Researcher: The target is a bacterial Activator of Hsp90 ATPase homologue 1/2-like C-terminal domain-containing protein, possibly just one domain: MNKEVLVKEVNINAPAARVWEAITSKDEMKQWTGFDIAALEPVVGFEFSFYGYNEGTAFLHLCKITEVVPNKKFAYSWRYESMPDIDTLVTIELFDEGGRTRVRLTHEGLDKFPQDGDYKRSNFDMGWTEITKLLKELIEKK

The starting binder is a nanobody: DVQLVESGGGLVQPGGSLRLSCAASESIDNRGFLAWYRQGPGEQRELVAVILGPFPTKYADSVKGRFTISRDNAKNMVYLLMSNLRPEDTAVYYCNRLNGGPWGQGTQVTVSS

Modelled complex:
């Protein structure tokens, strides 16, 4: 297993189409991720961005959609404006298992970020763990 | 282990503001995510806010738009700025790392007219 690839899996009691809506809608994405995105269309080449904050300093996340396979795969690049030469890849895969969906999120290239502060791999690991839990909770609440 | 000590609680009227402080015994920016929790009378402890490092900060729905978590790494401090306080915000507030170790004594916030 490549150490550079972070992997998170959650099982969601919903069809893949419902999970797809949640991961590609800017309004739902805001609910499970907190990403405040002005516009989002699931089309290869579409660029989106959002701010994070630490100590009053804004971090601008820059993302570009690299792959769209409806109800199966949504992928986008992930970099920061402050470190524009470090490009990483987020991939979300949906596996339809009889009306239930296994979601696999991977983040490649995290070891390229500085490891002595906020961008260390373990922070991404913890953050994606919480975020994927919130995805499951969003979809499974009624 | 990093020790975390909460302060800044008190009695405040509805609509008022408080800033809670959390002093760390050493640098906390490399020790995982920093969070504020609260526990009301007879209730379970709940997450209020968490700094998620490379991700946007997260808040409980009940406090969004009213509370702000922040930190000052130079001072080893974590803060929770609370505004437009309501009686349901009455609780003991705790600072900890997300999934962290033992809880401190906390700081009491009481919102009443």
């Amino acid at each position: 297993m490549n150490k550079e690839v972070l992997v998170k899996e959650v099982n969601i009691n919903a069809p893949a189409a419902r999970v797809w809506e949640a991961i590609t809608s800017k309004d739902e994405m805001k609910q499970w991720t907190g990403f405040d995105i002005a516009a989002l269309e699931p089309v290869v080449g579409f660029e989106f961005s959002f701010y994070g904050y630490n100590e009053g300093t804004a971090f601008l996340h820059l993302c570009k959609i690299t792959e769209v396979v409806p109800n199966k795969k949504f992928a986008y690049s992930w970099r920061y404006e402050s470190m524009p030469d470090i490009d990483t890849l987020v991939t979300i895969e949906l596996f339809d298992e009889g009306g239930r969906t296994r979601v696999r999120l991977t983040h490649e290239g995290l070891d390229k970020f500085p490891q002595d502060g906020d961008y260390k791999r373990s922070n991404f690991d913890m953050g994606w763990t919480e975020i994927t839990k919130l995805l499951k909770e969003l979809i499974e609440k009624k | 282990d990093v020790q975390l000590v909460e302060s800044g609680g008190g009695l405040v009227q509805p609509g008022g503001s408080l800033r809670l402080s959390c002093a760390a015994s050493e640098s906390i920016d490399n020790r995982g995510f920093l969070a504020w929790y609260r526990q009301g009378p007879g209730e379970q402890r709940e997450l209020v806010a968490v700094i998620l490092g490379p991700f946007p900060t997260k808040y409980a729905d009940s406090v969004k738009g009213r509370f702000t978590i922040s930190r000052d790494n130079a001072k080893n401090m974590v803060y929770l700025l609370m505004s437009n306080l309501r009686p349901e915000d009455t609780a003991v507030y705790y600072c900890n790392r997300l999934n962290g170790g033992p809880w401190g004594q906390g700081t009491q916030v009481t919102v009443s007219s």

How does it sit?

Modeller: All structures and binding outcomes here are computed predictions, not measurements. Numbering is sequential along each chain, not by an antibody scheme. In the binder's CDR2 loop, F55 nestles among target F35, W78, F124, G127, W128 and I131, while its neighbours P54 and P56 also meet aromatic rings. Binder F33 and L98 rest on a target helix, and framework R71 forms a salt bridge with target D118. Each mutant is compared with the template, the best design so far.

Researcher: Binder G53, in CDR2, grazes target D118. Would G53P be worth keeping?

Modeller: Yes, predicted binding improves, and this becomes the template. The proline lies against target D118, and its backbone hydrogen-bonds to target N123. Binder P54 gains packing with target F59 and Y80, but loses its Y80 hydrogen bond and N123 contact. Proline may stiffen the loop in a suitable shape.

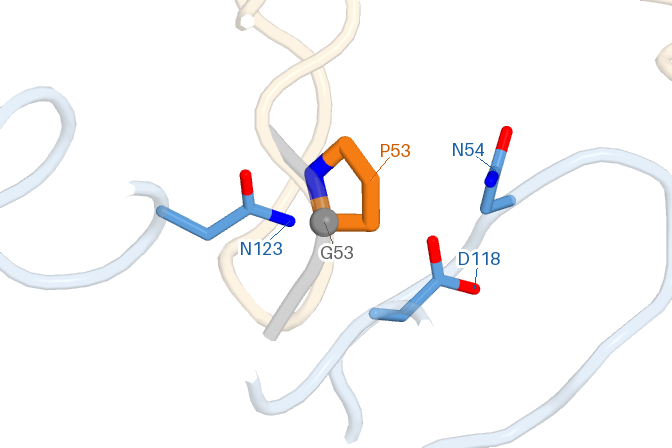
G53P with target N54, D118 and N123; close-ups show the old side chain gray, the new one orange and target residues blue. Here and below, any dashes link polar atoms that lie close in one sampled model; only those that persist from model to model count as bonds in the text.

Researcher: Binder F55 fills that aromatic pocket, and N99, in CDR3, brushes target E130. Is F55E with N99G likely to gain or lose affinity?

Modeller: It is predicted to lose a great deal, and no reliable pose emerges. Burying a charge in an oily pocket is the likely problem, though both substitutions come together.

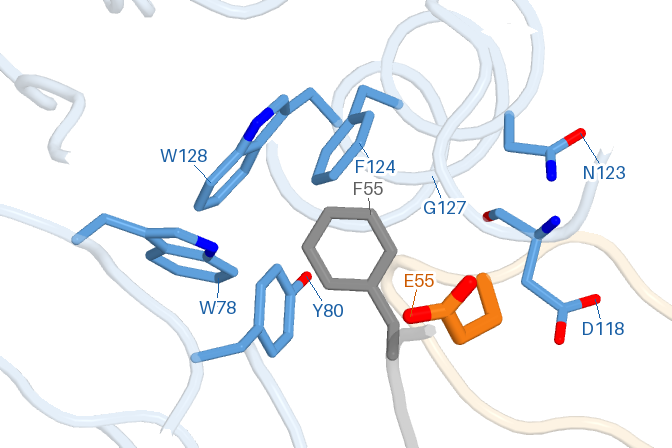
F55E with target W78, Y80, D118, N123, F124, G127 and W128.

Researcher: Binder L52, in CDR2, has no consistent target contact. Is binding worse or better with L52M?

Modeller: Better, by prediction, so it joins the template. Methionine lies against target E130, perhaps because its longer, flexible chain reaches further.

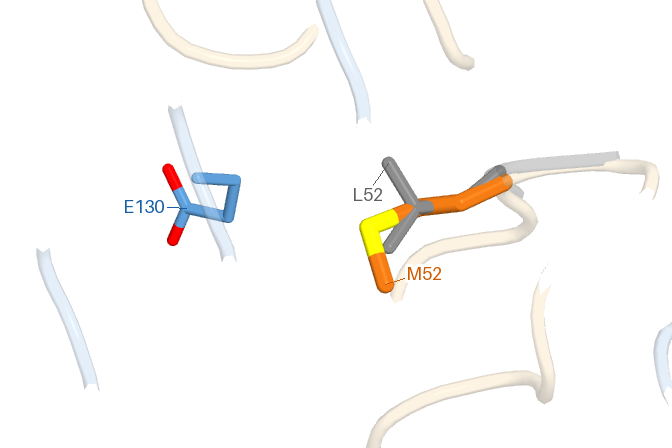
L52M with target E130.

Researcher: Binder N30, in CDR1, now only skims target K120. A colleague asks how N30T compares with the template. Your opinion?

Modeller: Predicted binding is comparable, and the template stays. Threonine makes no lasting contact, suggesting this side chain contributes little.

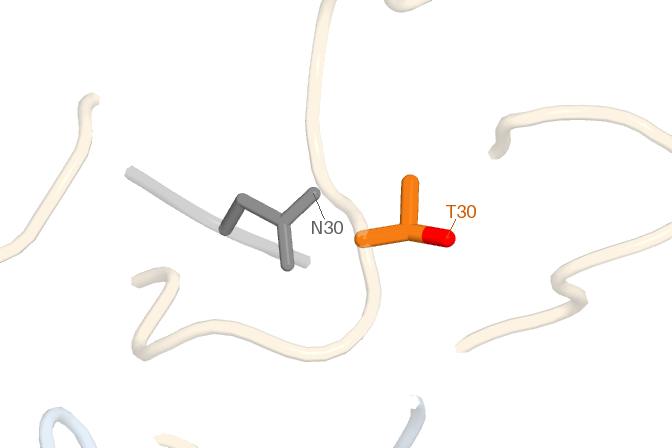
N30T, with the old binder laid onto the new pose and no target residue close enough to draw.

Researcher: Binder I51, in CDR2, has no regular target partner. Is I51W worth adopting?

Modeller: No, predicted binding declines. Tryptophan reaches target N54, so contacts alone don't explain the loss. Its bulk may disturb the loop.

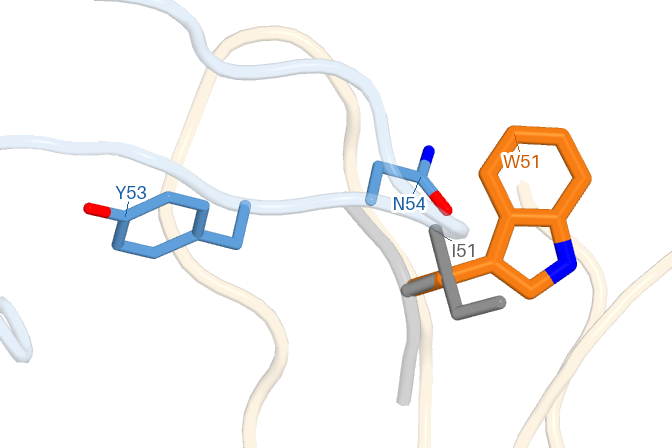
I51W with target Y53 and N54.

Researcher: Binder P54 sits against target F59, Y80, Y119 and F124. Should P54R gain or lose affinity?

Modeller: A large loss is expected, with no dependable placement on the target. A long, charged side chain probably fits poorly among rings that accommodate compact proline.

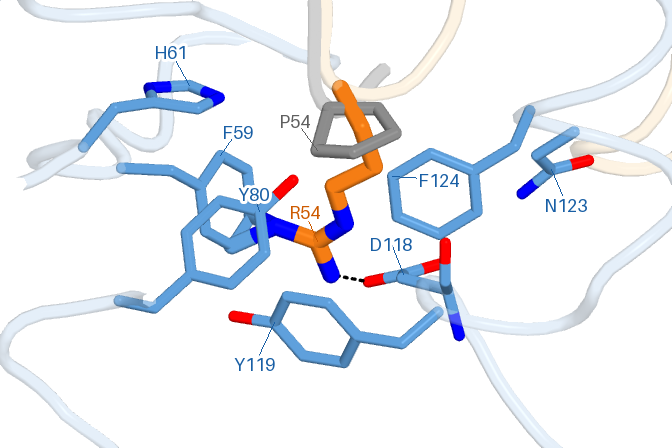
P54R with target F59, H61, Y80, D118, Y119, N123 and F124.

Researcher: Binder T57, in CDR2, lightly touches target Y53 and N54. Worse or better with T57S?

Modeller: Neither; predicted binding is about the same, and the template stands. Serine has no consistent contact, so those touches seem dispensable.

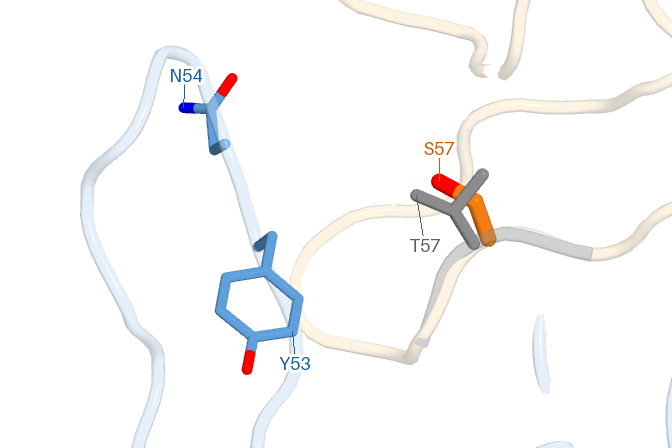
T57S with target Y53 and N54.

Researcher: Binder M52 and CDR3's L98 both lean on target E130, while F55 occupies the pocket. My colleague wonders how M52T, F55Y and L98Y fare together.

Modeller: Predicted binding is far poorer, and the pose is uncertain. Tyrosine's hydroxyl may be unwelcome in the pocket, but any of the three substitutions could be responsible.

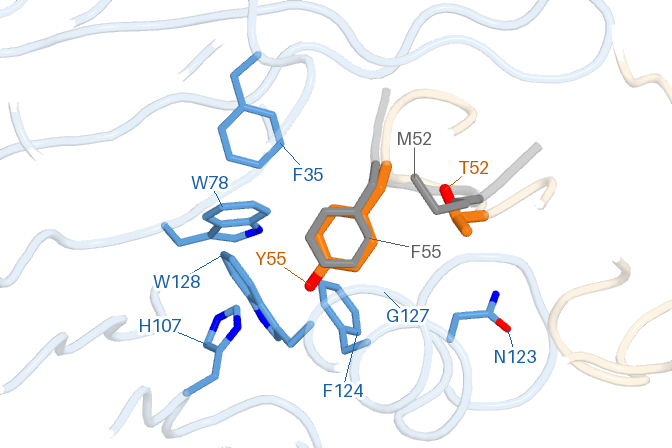
F55Y and M52T with target F35, W78, H107, N123, F124, G127 and W128.

Researcher: Binder N30 skims target K120, and F55 meets target W78, W128 and their pocket neighbours. Would N30Q with F55N be worth keeping?

Modeller: No, predicted binding falls sharply, leaving no trustworthy pose. Small, polar asparagine probably cannot replace the buried ring, though this mutant doesn't isolate it.

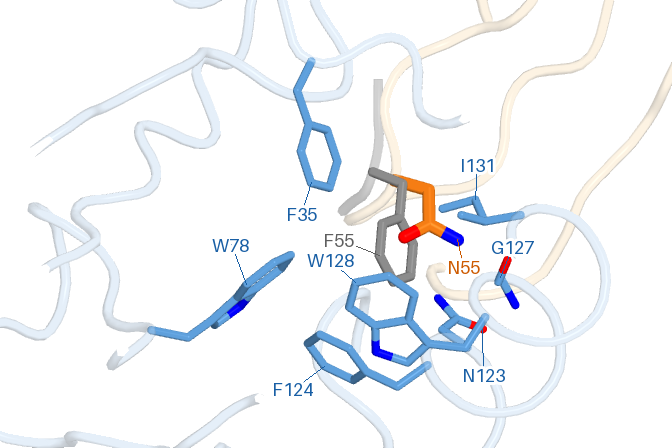
F55N laid onto the earlier design's pose, with target F35, W78, N123, F124, G127, W128 and I131.

Researcher: In CDR2, binder M52 contacts target E130, and K58 contacts target L134. Is M52K with K58R likely to gain or lose affinity?

Modeller: A gain is predicted, making this the template. Both new residues keep those contacts and form salt bridges with target E130. Charge pairing plausibly helps, but neither substitution can take sole credit.

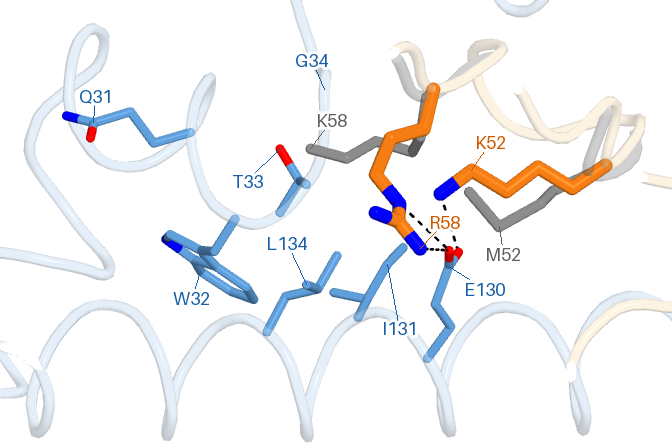
K58R and M52K with target Q31, W32, T33, G34, E130, I131 and L134.

Researcher: Binder K52 now pairs with target E130, while N99 has no stable contact. Is binding worse or better with K52M and N99G?

Modeller: Neither, as modelled, so the template is unchanged. Methionine still meets target E130, but both salt bridges to it go, as do binder R71's contacts with target N54. Meanwhile, binder I51 meets target Y53, binder F55 forms a backbone-to-backbone hydrogen bond with that tyrosine, and binder R58 hydrogen-bonds to target Q31's backbone. Gains and losses may cancel.

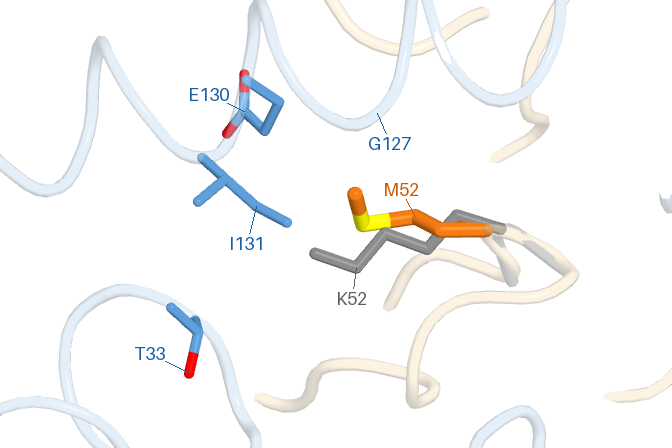
K52M with target T33, G127, E130 and I131.

Researcher: Binder N30 has no persistent contact in this template. What should I tell my colleague about N30S?

Modeller: Expect comparable binding; it isn't carried forward. Serine also finds no partner, consistent with a peripheral position.

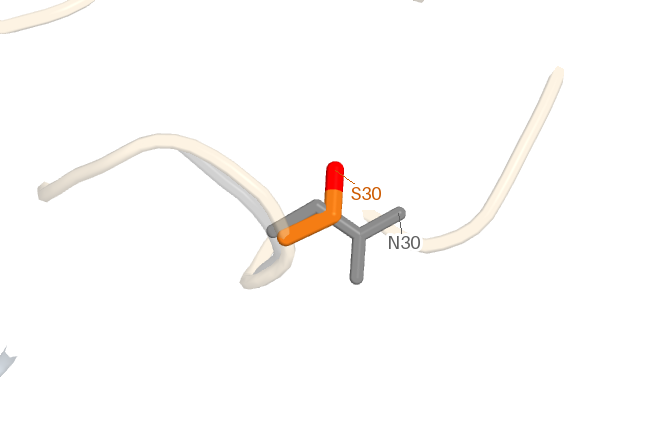
N30S, with no target residue close enough to draw.

Researcher: Binder R31, in CDR1, lacks a regular contact, K52 pairs with target E130, and T57 grazes target Y53. Are R31L, K52M and T57S worth adopting together?

Modeller: Yes, predicted binding improves, and all three enter the template. Methionine meets target E130 and I131, serine still grazes target Y53, and leucine has no stable contact. As in the earlier K52M mutant, contacts with target Y53 and Q31 appear, while the E130 salt bridges and binder R71's contacts with target N54 go. That exchange brought no predicted gain there, so contacts don't clearly explain this one.

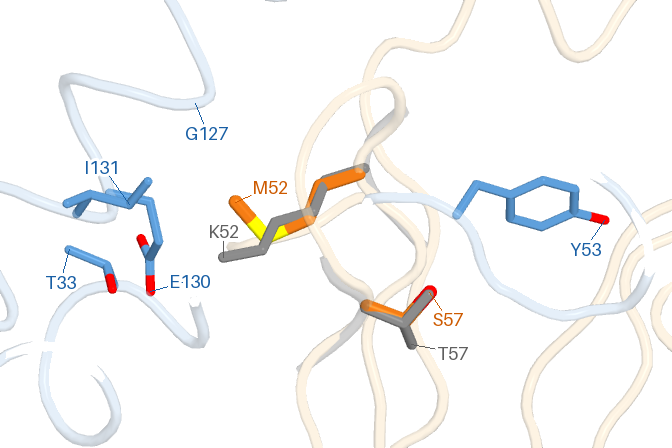
K52M and T57S with target T33, Y53, G127, E130 and I131.

Researcher: Binder P56 fits against target G34, F35, F50 and G52. Should P56I gain or lose affinity?

Modeller: It is predicted to lose heavily. Isoleucine only brushes target T33 and F35. Binder I51 leaves target Y53 for N54, which binder P53 also meets, and binder D29 loses its backbone hydrogen bond to target K120. Proline's ring probably provides both a close fit and the loop's shape.

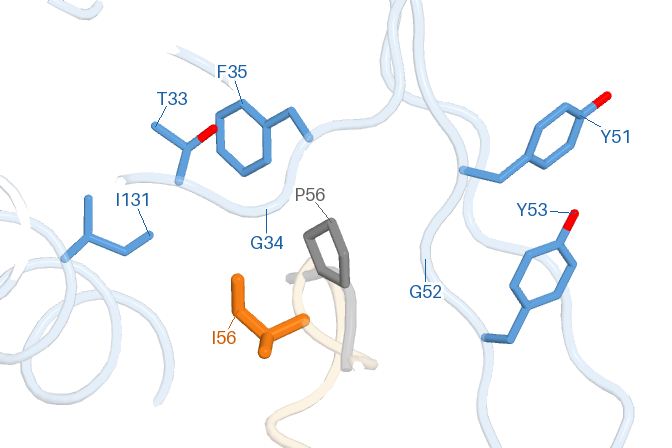
P56I with target T33, G34, F35, Y51, G52, Y53 and I131.

Researcher: Binder F33, in CDR1, covers target N123, M126 and G127, and L98 leans on target E130. Worse or better with F33L and L98Q?

Modeller: Worse, by prediction. The new leucine contacts target M126 and E130, and glutamine hydrogen-bonds to E130. Hydrogen bonds to target H61 and N54 appear, but binder I51 and F55 lose their links to target Y53. Leucine may cover the helix less well than a flat ring, though the substitutions aren't separated.

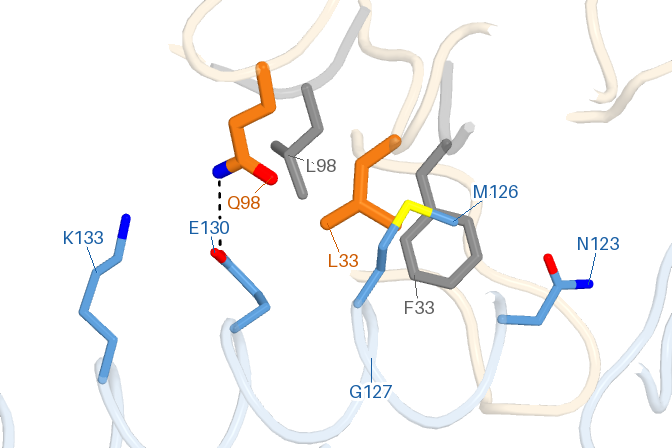
F33L and L98Q with target N123, M126, G127, E130 and K133.

Researcher: Binder G32, in CDR1, just reaches target M126, F33 covers that helix, and P56 fits by target F35 and F50. My colleague would value your opinion on combining G32I, F33L and P56Q.

Modeller: Predicted binding is far weaker, with no credible pose. Losing the proline may again distort the loop, but the CDR1 substitutions could contribute.

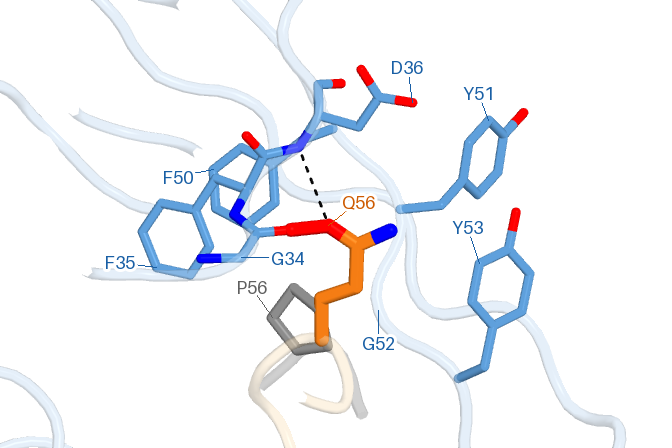
P56Q with target G34, F35, D36, F50, Y51, G52 and Y53.

Researcher: Which design is best overall?

Modeller: The one carrying R31L, L52M, G53P, T57S and K58R, predicted to bind far better than the start, with a confidently modelled interface: DVQLVESGGGLVQPGGSLRLSCAASESIDNLGFLAWYRQGPGEQRELVAVIMPPFPSRYADSVKGRFTISRDNAKNMVYLLMSNLRPEDTAVYYCNRLNGGPWGQGTQVTVSS

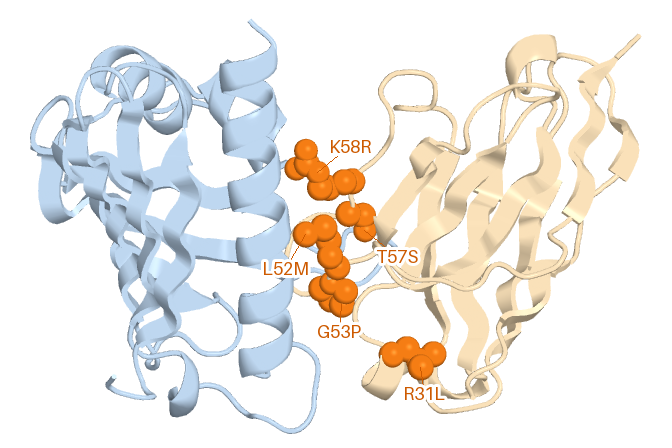
The whole final complex, target pale blue and binder pale orange, with side chains that differ from the start as orange spheres.

Researcher: What does this target want from a binder?

Modeller: The predictions favor a proline-rich, hydrophobic CDR2 tip set into the target's aromatic surface: binder P53, P54 and P56 around a buried F55. Alongside it, they favor a long, flexible side chain at binder position 52, methionine or lysine, reaching target E130. The best design also uses R58 to hydrogen-bond to the backbone of target Q31, W32 and T33, keeps F33 and L98 on the helix, and pairs R71 with target D118. Salt bridges to target E130 appear optional, and binder positions 30 and 57 tolerate small polar residues.

The predictions argue against replacing binder P54 or P56, putting a bulky ring at 51, or changing F33 and L98 together to leucine and glutamine. They also discourage a more polar residue at 55: every such mutant fares far worse, although each carries other substitutions too.